User: The target is a DUF3237 domain-containing protein from Halobacillus, and the binder is a 74-residue minibinder.

Target sequence: MSRTISRGNNLIFHTDPGGQTIRAGKWVDVTKSYPDGINVSPFYTIRVFGGNRVVSEGPVTFKLIMKIDQVSFLMLDTITVSPGEQFTKTYDVPGTGLAIKAEADVGGGIDAVDVAVFGYKF

Starting binder: PHFPSTPEGIAEARRELDETEAELNRVVHAWGPLKEKGEANMSPAERREFARLTARIRQLERKADAIDDFLEAQ

What is the site like?

Expert: It consists of a short stretch of strand and several loops. The target offers positive charges at Arg23, Lys26 and Lys32, a negative charge at Glu57, a hydroxyl at Thr21, and nonpolar surface at Val54, Val55 and Ile110. The starting binder meets it with two helices, using residues from Glu21 to Glu36 on the first and from Ile57 to Asp68 on the second. All structures and outcomes here are computed predictions, with no experiment to confirm them.

User: The first candidate combines Glu8Ala and Glu61Gln. Glu8, on the first helix, has no lasting target contact, while Glu61 rests against target Arg23 and Ile110. How does it compare?

Expert: It ranks higher and becomes the parent sequence, on which further changes are made. Gln61 hydrogen-bonds to the backbone of target Gly109. Binder Asp18 and Glu21 gain salt bridges to target Lys32, and binder Lys35 to target Glu57, though some packing is lost. An amide can donate a hydrogen bond where a carboxylate cannot, which may help, but neither change is tested alone.

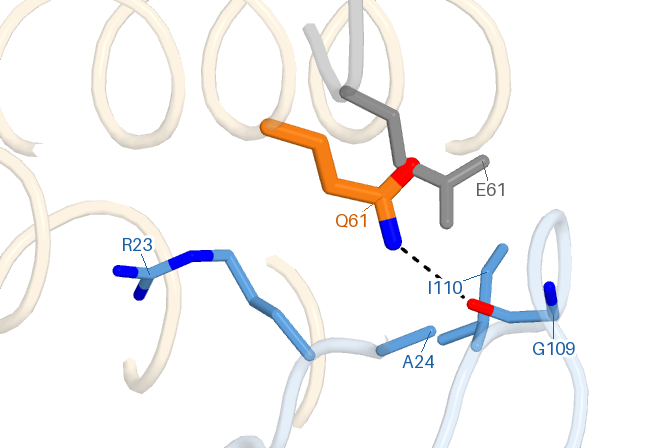
Glu61Gln, with the old side chain gray, the new one orange, and target Arg23, Ala24, Gly109 and Ile110 blue. Here and below, any dashes link polar atoms that lie close in one sampled model; the text follows the consensus of the predictions, so the two can differ.

User: What about Asp65Asn? On the second helix, Asp65 forms a salt bridge with target Arg23.

Expert: This is predicted to strengthen binding, so it joins the parent sequence. Asn65 hydrogen-bonds to target Arg23 and lies against Lys26, while binder Leu24 and Gln61 now touch that arginine. With other acids already pairing with it, a neutral partner may fit better here.

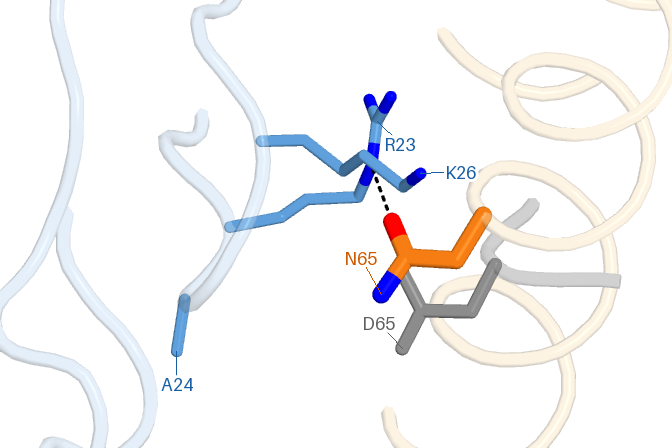
Asp65Asn beside target Arg23, Ala24 and Lys26.

User: One turn along, Asp68 pairs with target Arg23 and touches Lys26. What does Asp68Leu do?

Expert: The candidate ranks far lower, and the binder cannot be placed reliably. Leucine has a similar branched shape but no charge, so it probably leaves the two basic target residues poorly compensated.

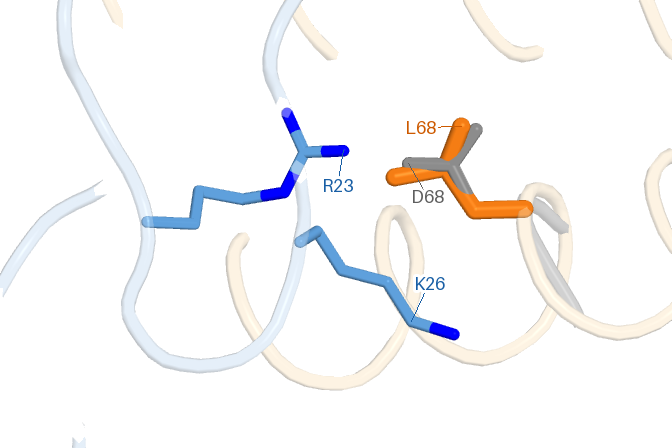
Asp68Leu overlaid on the parent's pose, with target Arg23 and Lys26.

User: How do Val28Asn and Ile57Val fare, one on each helix? Both original residues contact target Ile110, and Val28 also meets target Thr21.

Expert: The pair is inferior by the score. Val57 still reaches target Ile110, but Asn28 keeps only target Thr21. A polar group and a shorter side chain may cover the nonpolar patch less well, though their effects cannot be separated.

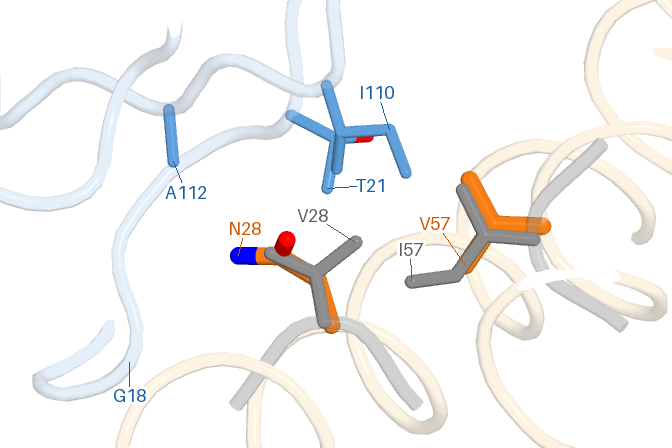
Val28Asn and Ile57Val near target Thr21 and Ile110.

User: Lys35, on the first helix, leans on target Glu57. What happens with Lys35Trp?

Expert: Binding is predicted to weaken greatly, with no dependable arrangement of the complex. A rigid, bulky ring may fit badly where a flexible positive chain lies beside an acid.

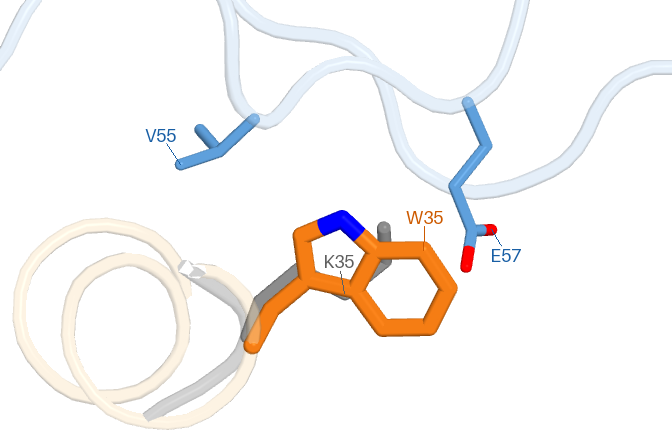
Lys35Trp superimposed on the parent's pose, with target Val55 and Glu57.

User: And Glu72Trp? In the parent sequence, Glu72 forms a salt bridge to target Lys26 from the end of the second helix.

Expert: It ranks much lower. Trp72 finds no stable contact, and binder Arg58 and Gln61 lose their packing on target Ile110 and Arg23, respectively. The charge pair may help hold the whole helix in position.

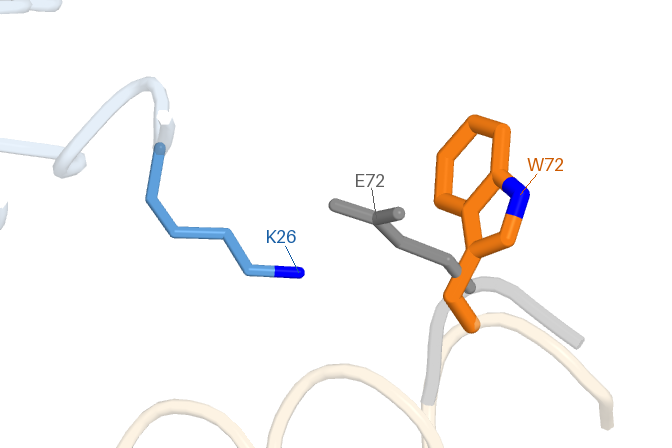
Glu72Trp with target Lys26.

User: Consider Leu17Asp with Glu36Arg, both on the first helix. Leu17 only grazes target Arg23, as Glu36 does target Val54 and Val55.

Expert: This candidate ranks lower. Asp17 pairs with target Lys32, and Arg36 rests on target Val55. Binder Glu21 gains a hydrogen bond to target Gln20 but loses its salt bridge to Arg23. That may be a poor trade, though neither change can be singled out.

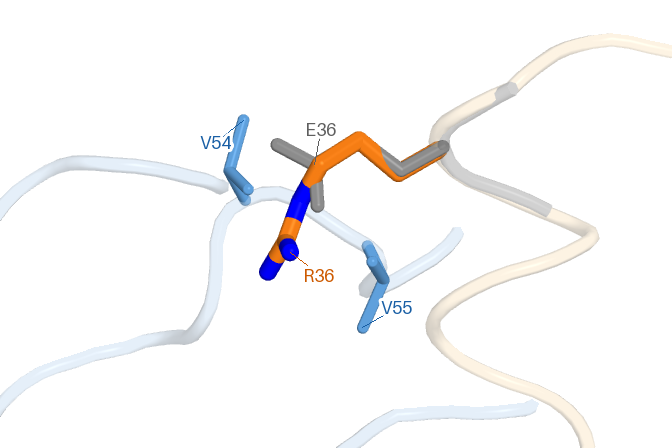
Glu36Arg next to target Val54 and Val55.

User: What about Gln61Asp with Asp69Trp, on the second helix? Gln61 lies against target Arg23, and Asp69 pairs with target Lys26.

Expert: They are far inferior by the score. Asp61 hardly reaches target Arg23 or Ile110, and Trp69 has no persistent partner. Binder Asp68 picks up a salt bridge to target Lys26, but those to target Lys32 disappear. Shorter reach at 61, lost charge at 69, or both could be responsible.

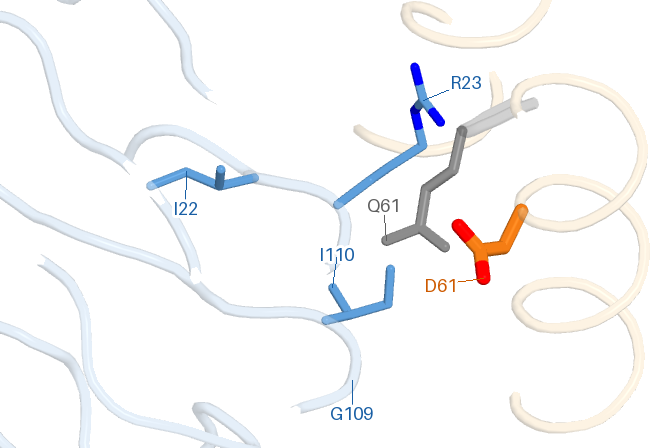
Gln61Asp among target Ile22, Arg23, Gly109 and Ile110.

User: On the first helix, Leu24 touches target Thr21 and Arg23, and Asn25 hydrogen-bonds to that threonine's side chain and backbone. How do Leu24Ile and Asn25Asp fare?

Expert: The candidate is superior by the score, and both changes enter the parent sequence. Ile24 still touches target Thr21, and Asp25 keeps the bond to its side chain. Binder Glu21 adds packing on target Arg23, and binder Lys35 bonds to the backbone of target Val55, while several other contacts go. The helix may settle more favorably, but the contacts give no clear explanation and credit neither change alone.

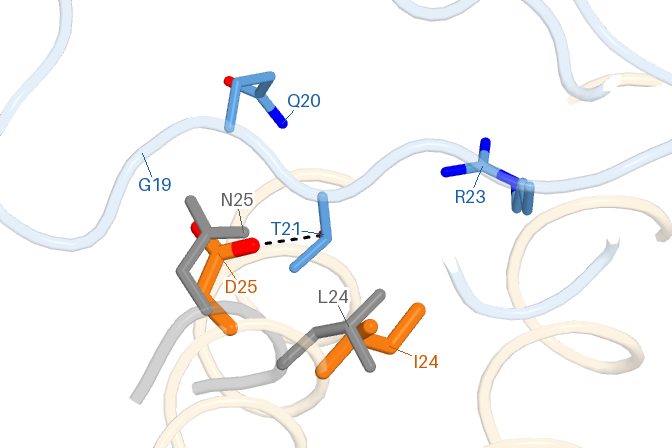
Leu24Ile and Asn25Asp with target Gln20, Thr21 and Arg23.

User: Thr54, on the second helix, just brushes target Ile110. What does Thr54Trp do?

Expert: It is predicted to weaken binding sharply, and the binder's placement becomes uncertain. Even a lightly contacting position may lack room for so large a ring.

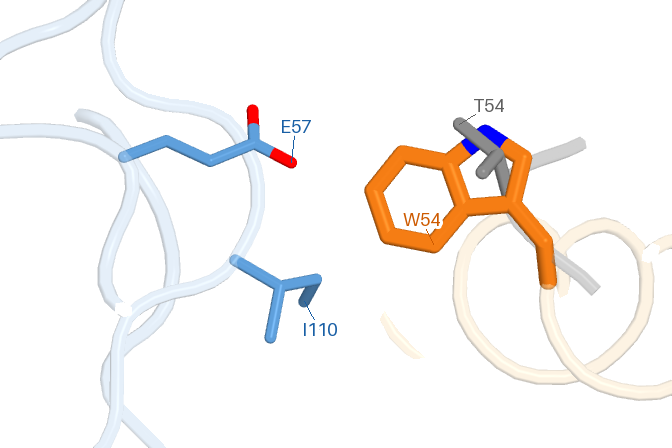
Thr54Trp near target Glu57 and Ile110.

User: And Arg58Gly? Arg58 forms a salt bridge with target Glu57 and lies against Ile110.

Expert: That ranks far lower, with no trustworthy bound structure. Glycine removes both the charge and the packing surface, and it may also destabilize the second helix.

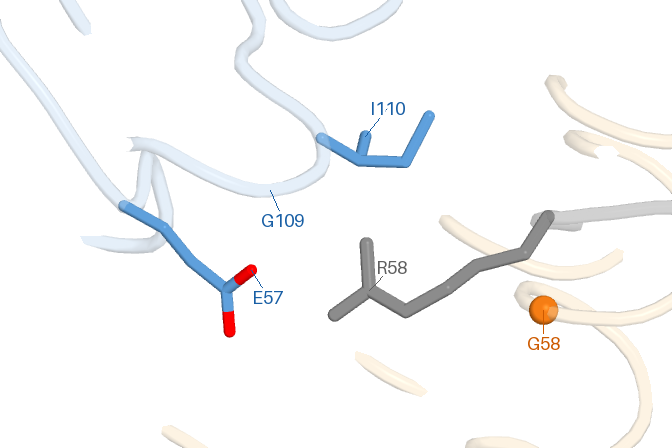
Arg58Gly with target Glu57, Gly109 and Ile110.

User: Ala64, on the same helix, sits against target Arg23. How does Ala64Tyr compare?

Expert: By the score it is much inferior, and no clear docking emerges. Alanine's small methyl probably leaves space for the target arginine that tyrosine would fill.

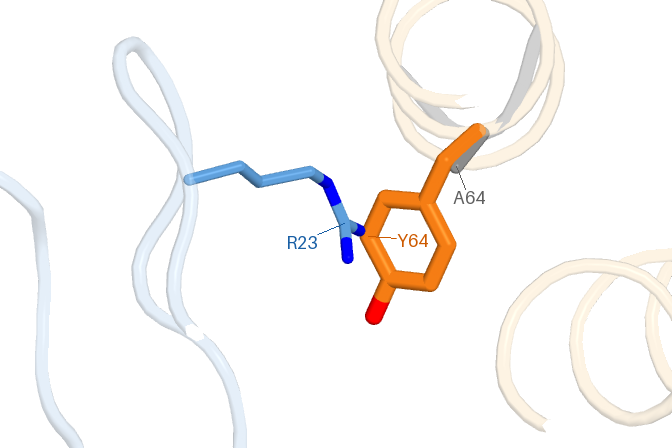
Ala64Tyr laid over the parent's pose, with target Arg23.

User: Take Glu36Leu with Glu72Gln. Glu36 now rests on target Val55, and Glu72 pairs with target Lys26.

Expert: Together they rank far lower, leaving the binding geometry unresolved. Losing the charge at 72 would fit the Glu72Trp result, but the change at 36 may contribute too.

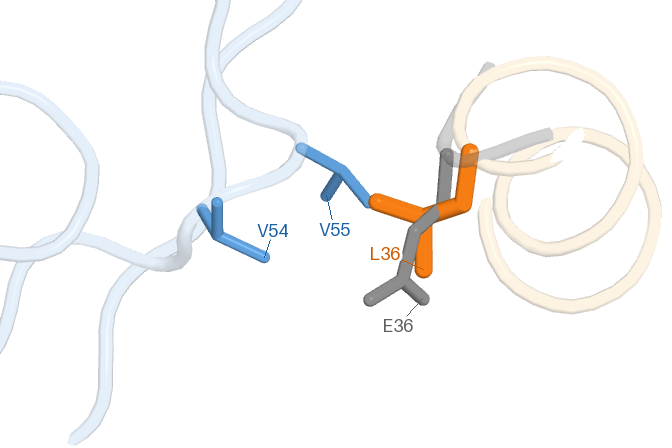
Glu36Leu beside target Val54 and Val55.

User: What about Glu21Gln with Asp68Thr? Both acids form salt bridges with target Arg23. Glu21 also pairs with target Lys32, and Asp68 touches target Lys26.

Expert: Predicted binding weakens greatly, and there is no reliable placement to inspect. Removing both of the arginine's charged partners is a plausible cause, although the share due to Glu21Gln is unknown.

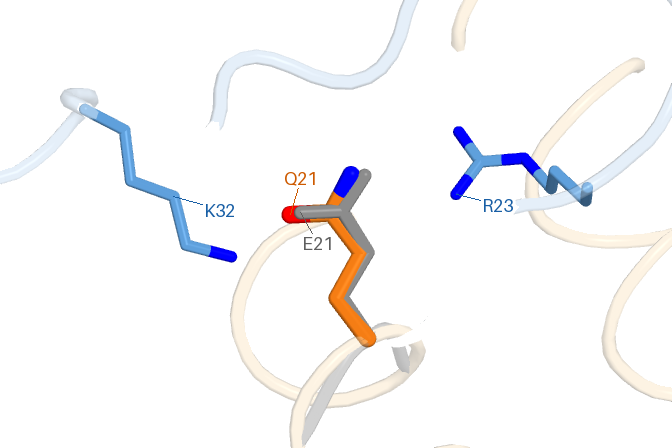
Glu21Gln overlaid on the parent's pose, with target Arg23 and Lys32.

User: And Asp68Met alone, replacing that same partner of target Arg23 and Lys26?

Expert: It ranks much lower, without a settled pose. Flexible methionine does not stand in for aspartate any more than leucine does, which suggests that the negative charge matters.

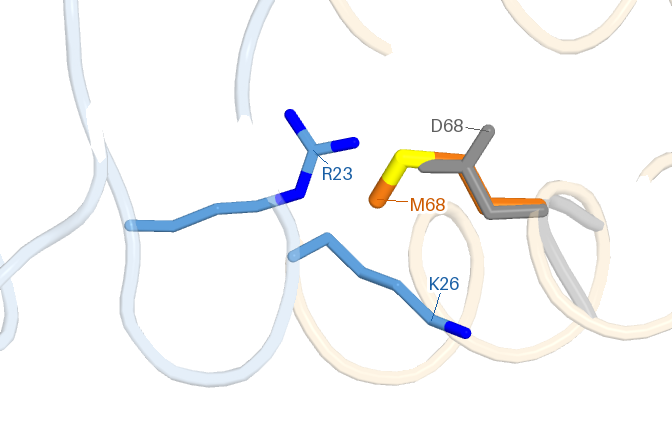
Asp68Met superimposed on the parent's pose, with target Arg23 and Lys26.

User: How does Glu36Ile fare, given that Glu36 touches target Val55?

Expert: It is inferior by the score. Ile36 contacts both target Val54 and Val55, but binder Ile24 loses target Thr21. Extra nonpolar contact here may come at the expense of fit elsewhere along the helix.

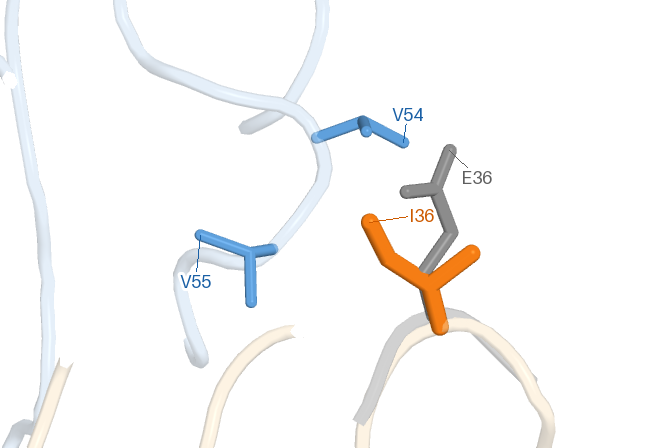
Glu36Ile with target Val54 and Val55.

User: What of Glu36Trp with Glu72Lys, replacing the acids that meet target Val55 and Lys26?

Expert: This candidate ranks far lower, and its contacts cannot be read with confidence. Lys72 would put like charges together, and Trp36 may crowd the target loop. Either could account for the drop.

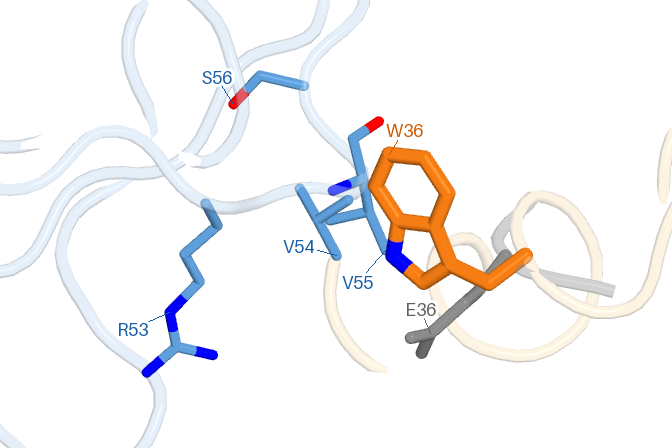
Glu36Trp laid over the parent's pose, with target Arg53, Val54, Val55 and Ser56.

User: Suppose Glu36Leu comes with Gln61Lys. Glu36 touches target Val55, while Gln61 lies on target Arg23 and bonds to the backbone of Gly109.

Expert: The pair is predicted to weaken binding severely, and no convincing complex forms. Lys61 may be repelled by target Arg23, but Glu36Leu is never tested alone, so the cause stays open.

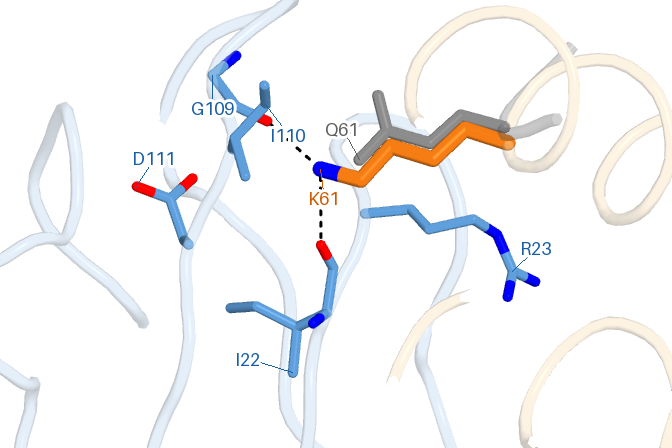
Gln61Lys near target Arg23, Gly109 and Ile110.

User: And Trp31Arg with Glu36Arg? On the first helix, Trp31 spans target Val55, Glu57 and Ile110, and Glu36 shares the valine.

Expert: They are far inferior by the score, with the binder's position left in doubt. Arginine probably cannot replace the broad aromatic face, and two added positive charges may also matter.

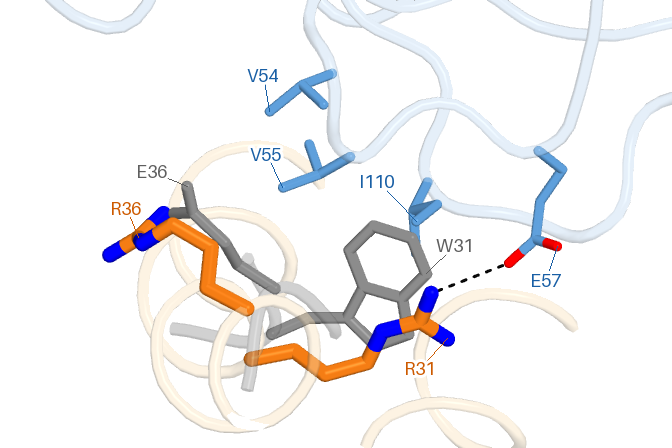
Trp31Arg and Glu36Arg with target Val54, Val55, Glu57 and Ile110.

User: Which design ranks highest overall?

Expert: It is the one carrying Glu8Ala, Leu24Ile, Asn25Asp, Glu61Gln and Asp65Asn. It ranks far higher than the start, and its interface is predicted with confidence.

Final binder: PHFPSTPAGIAEARRELDETEAEIDRVVHAWGPLKEKGEANMSPAERREFARLTARIRQLQRKANAIDDFLEAQ

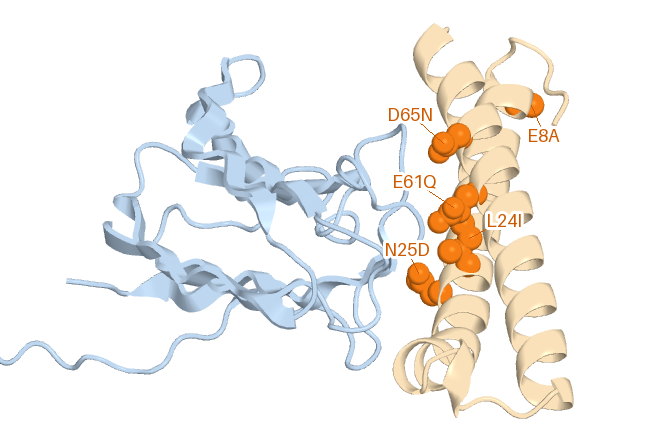
The whole final complex, with the target pale blue, the binder pale orange, and side chains that differ from the start as orange spheres.

User: What does this target want from a binder?

Expert: The predictions favor acids facing its basic residues: binder Glu21 and Asp68 around target Arg23, Glu21 also reaching target Lys32, and binder Asp69 and Glu72 at target Lys26. Single changes support this most directly at 68 and 72. More acid is not always preferred, however. Near the target arginine, neutral Asn65 outranks aspartate, Gln61 offers an amide to the backbone of target Gly109, and position 64 appears to need a small side chain.

Around target Val55, Glu57 and Ile110, the favored binder has aromatic Trp31, nonpolar Ile57, and the long positive chains of Lys35 and Arg58. At target Thr21, it packs with Ile24 and Val28 and hydrogen-bonds through Asp25. The evidence at 21, 24, 25, 28, 31, 57, 61 and 69 comes only from paired changes.

The predictions disfavor bulky rings at binder positions 35, 54 and 64, glycine at 58, and removing the acids at 68 or 72. They also favor keeping Glu36, even though it faces nonpolar target surface.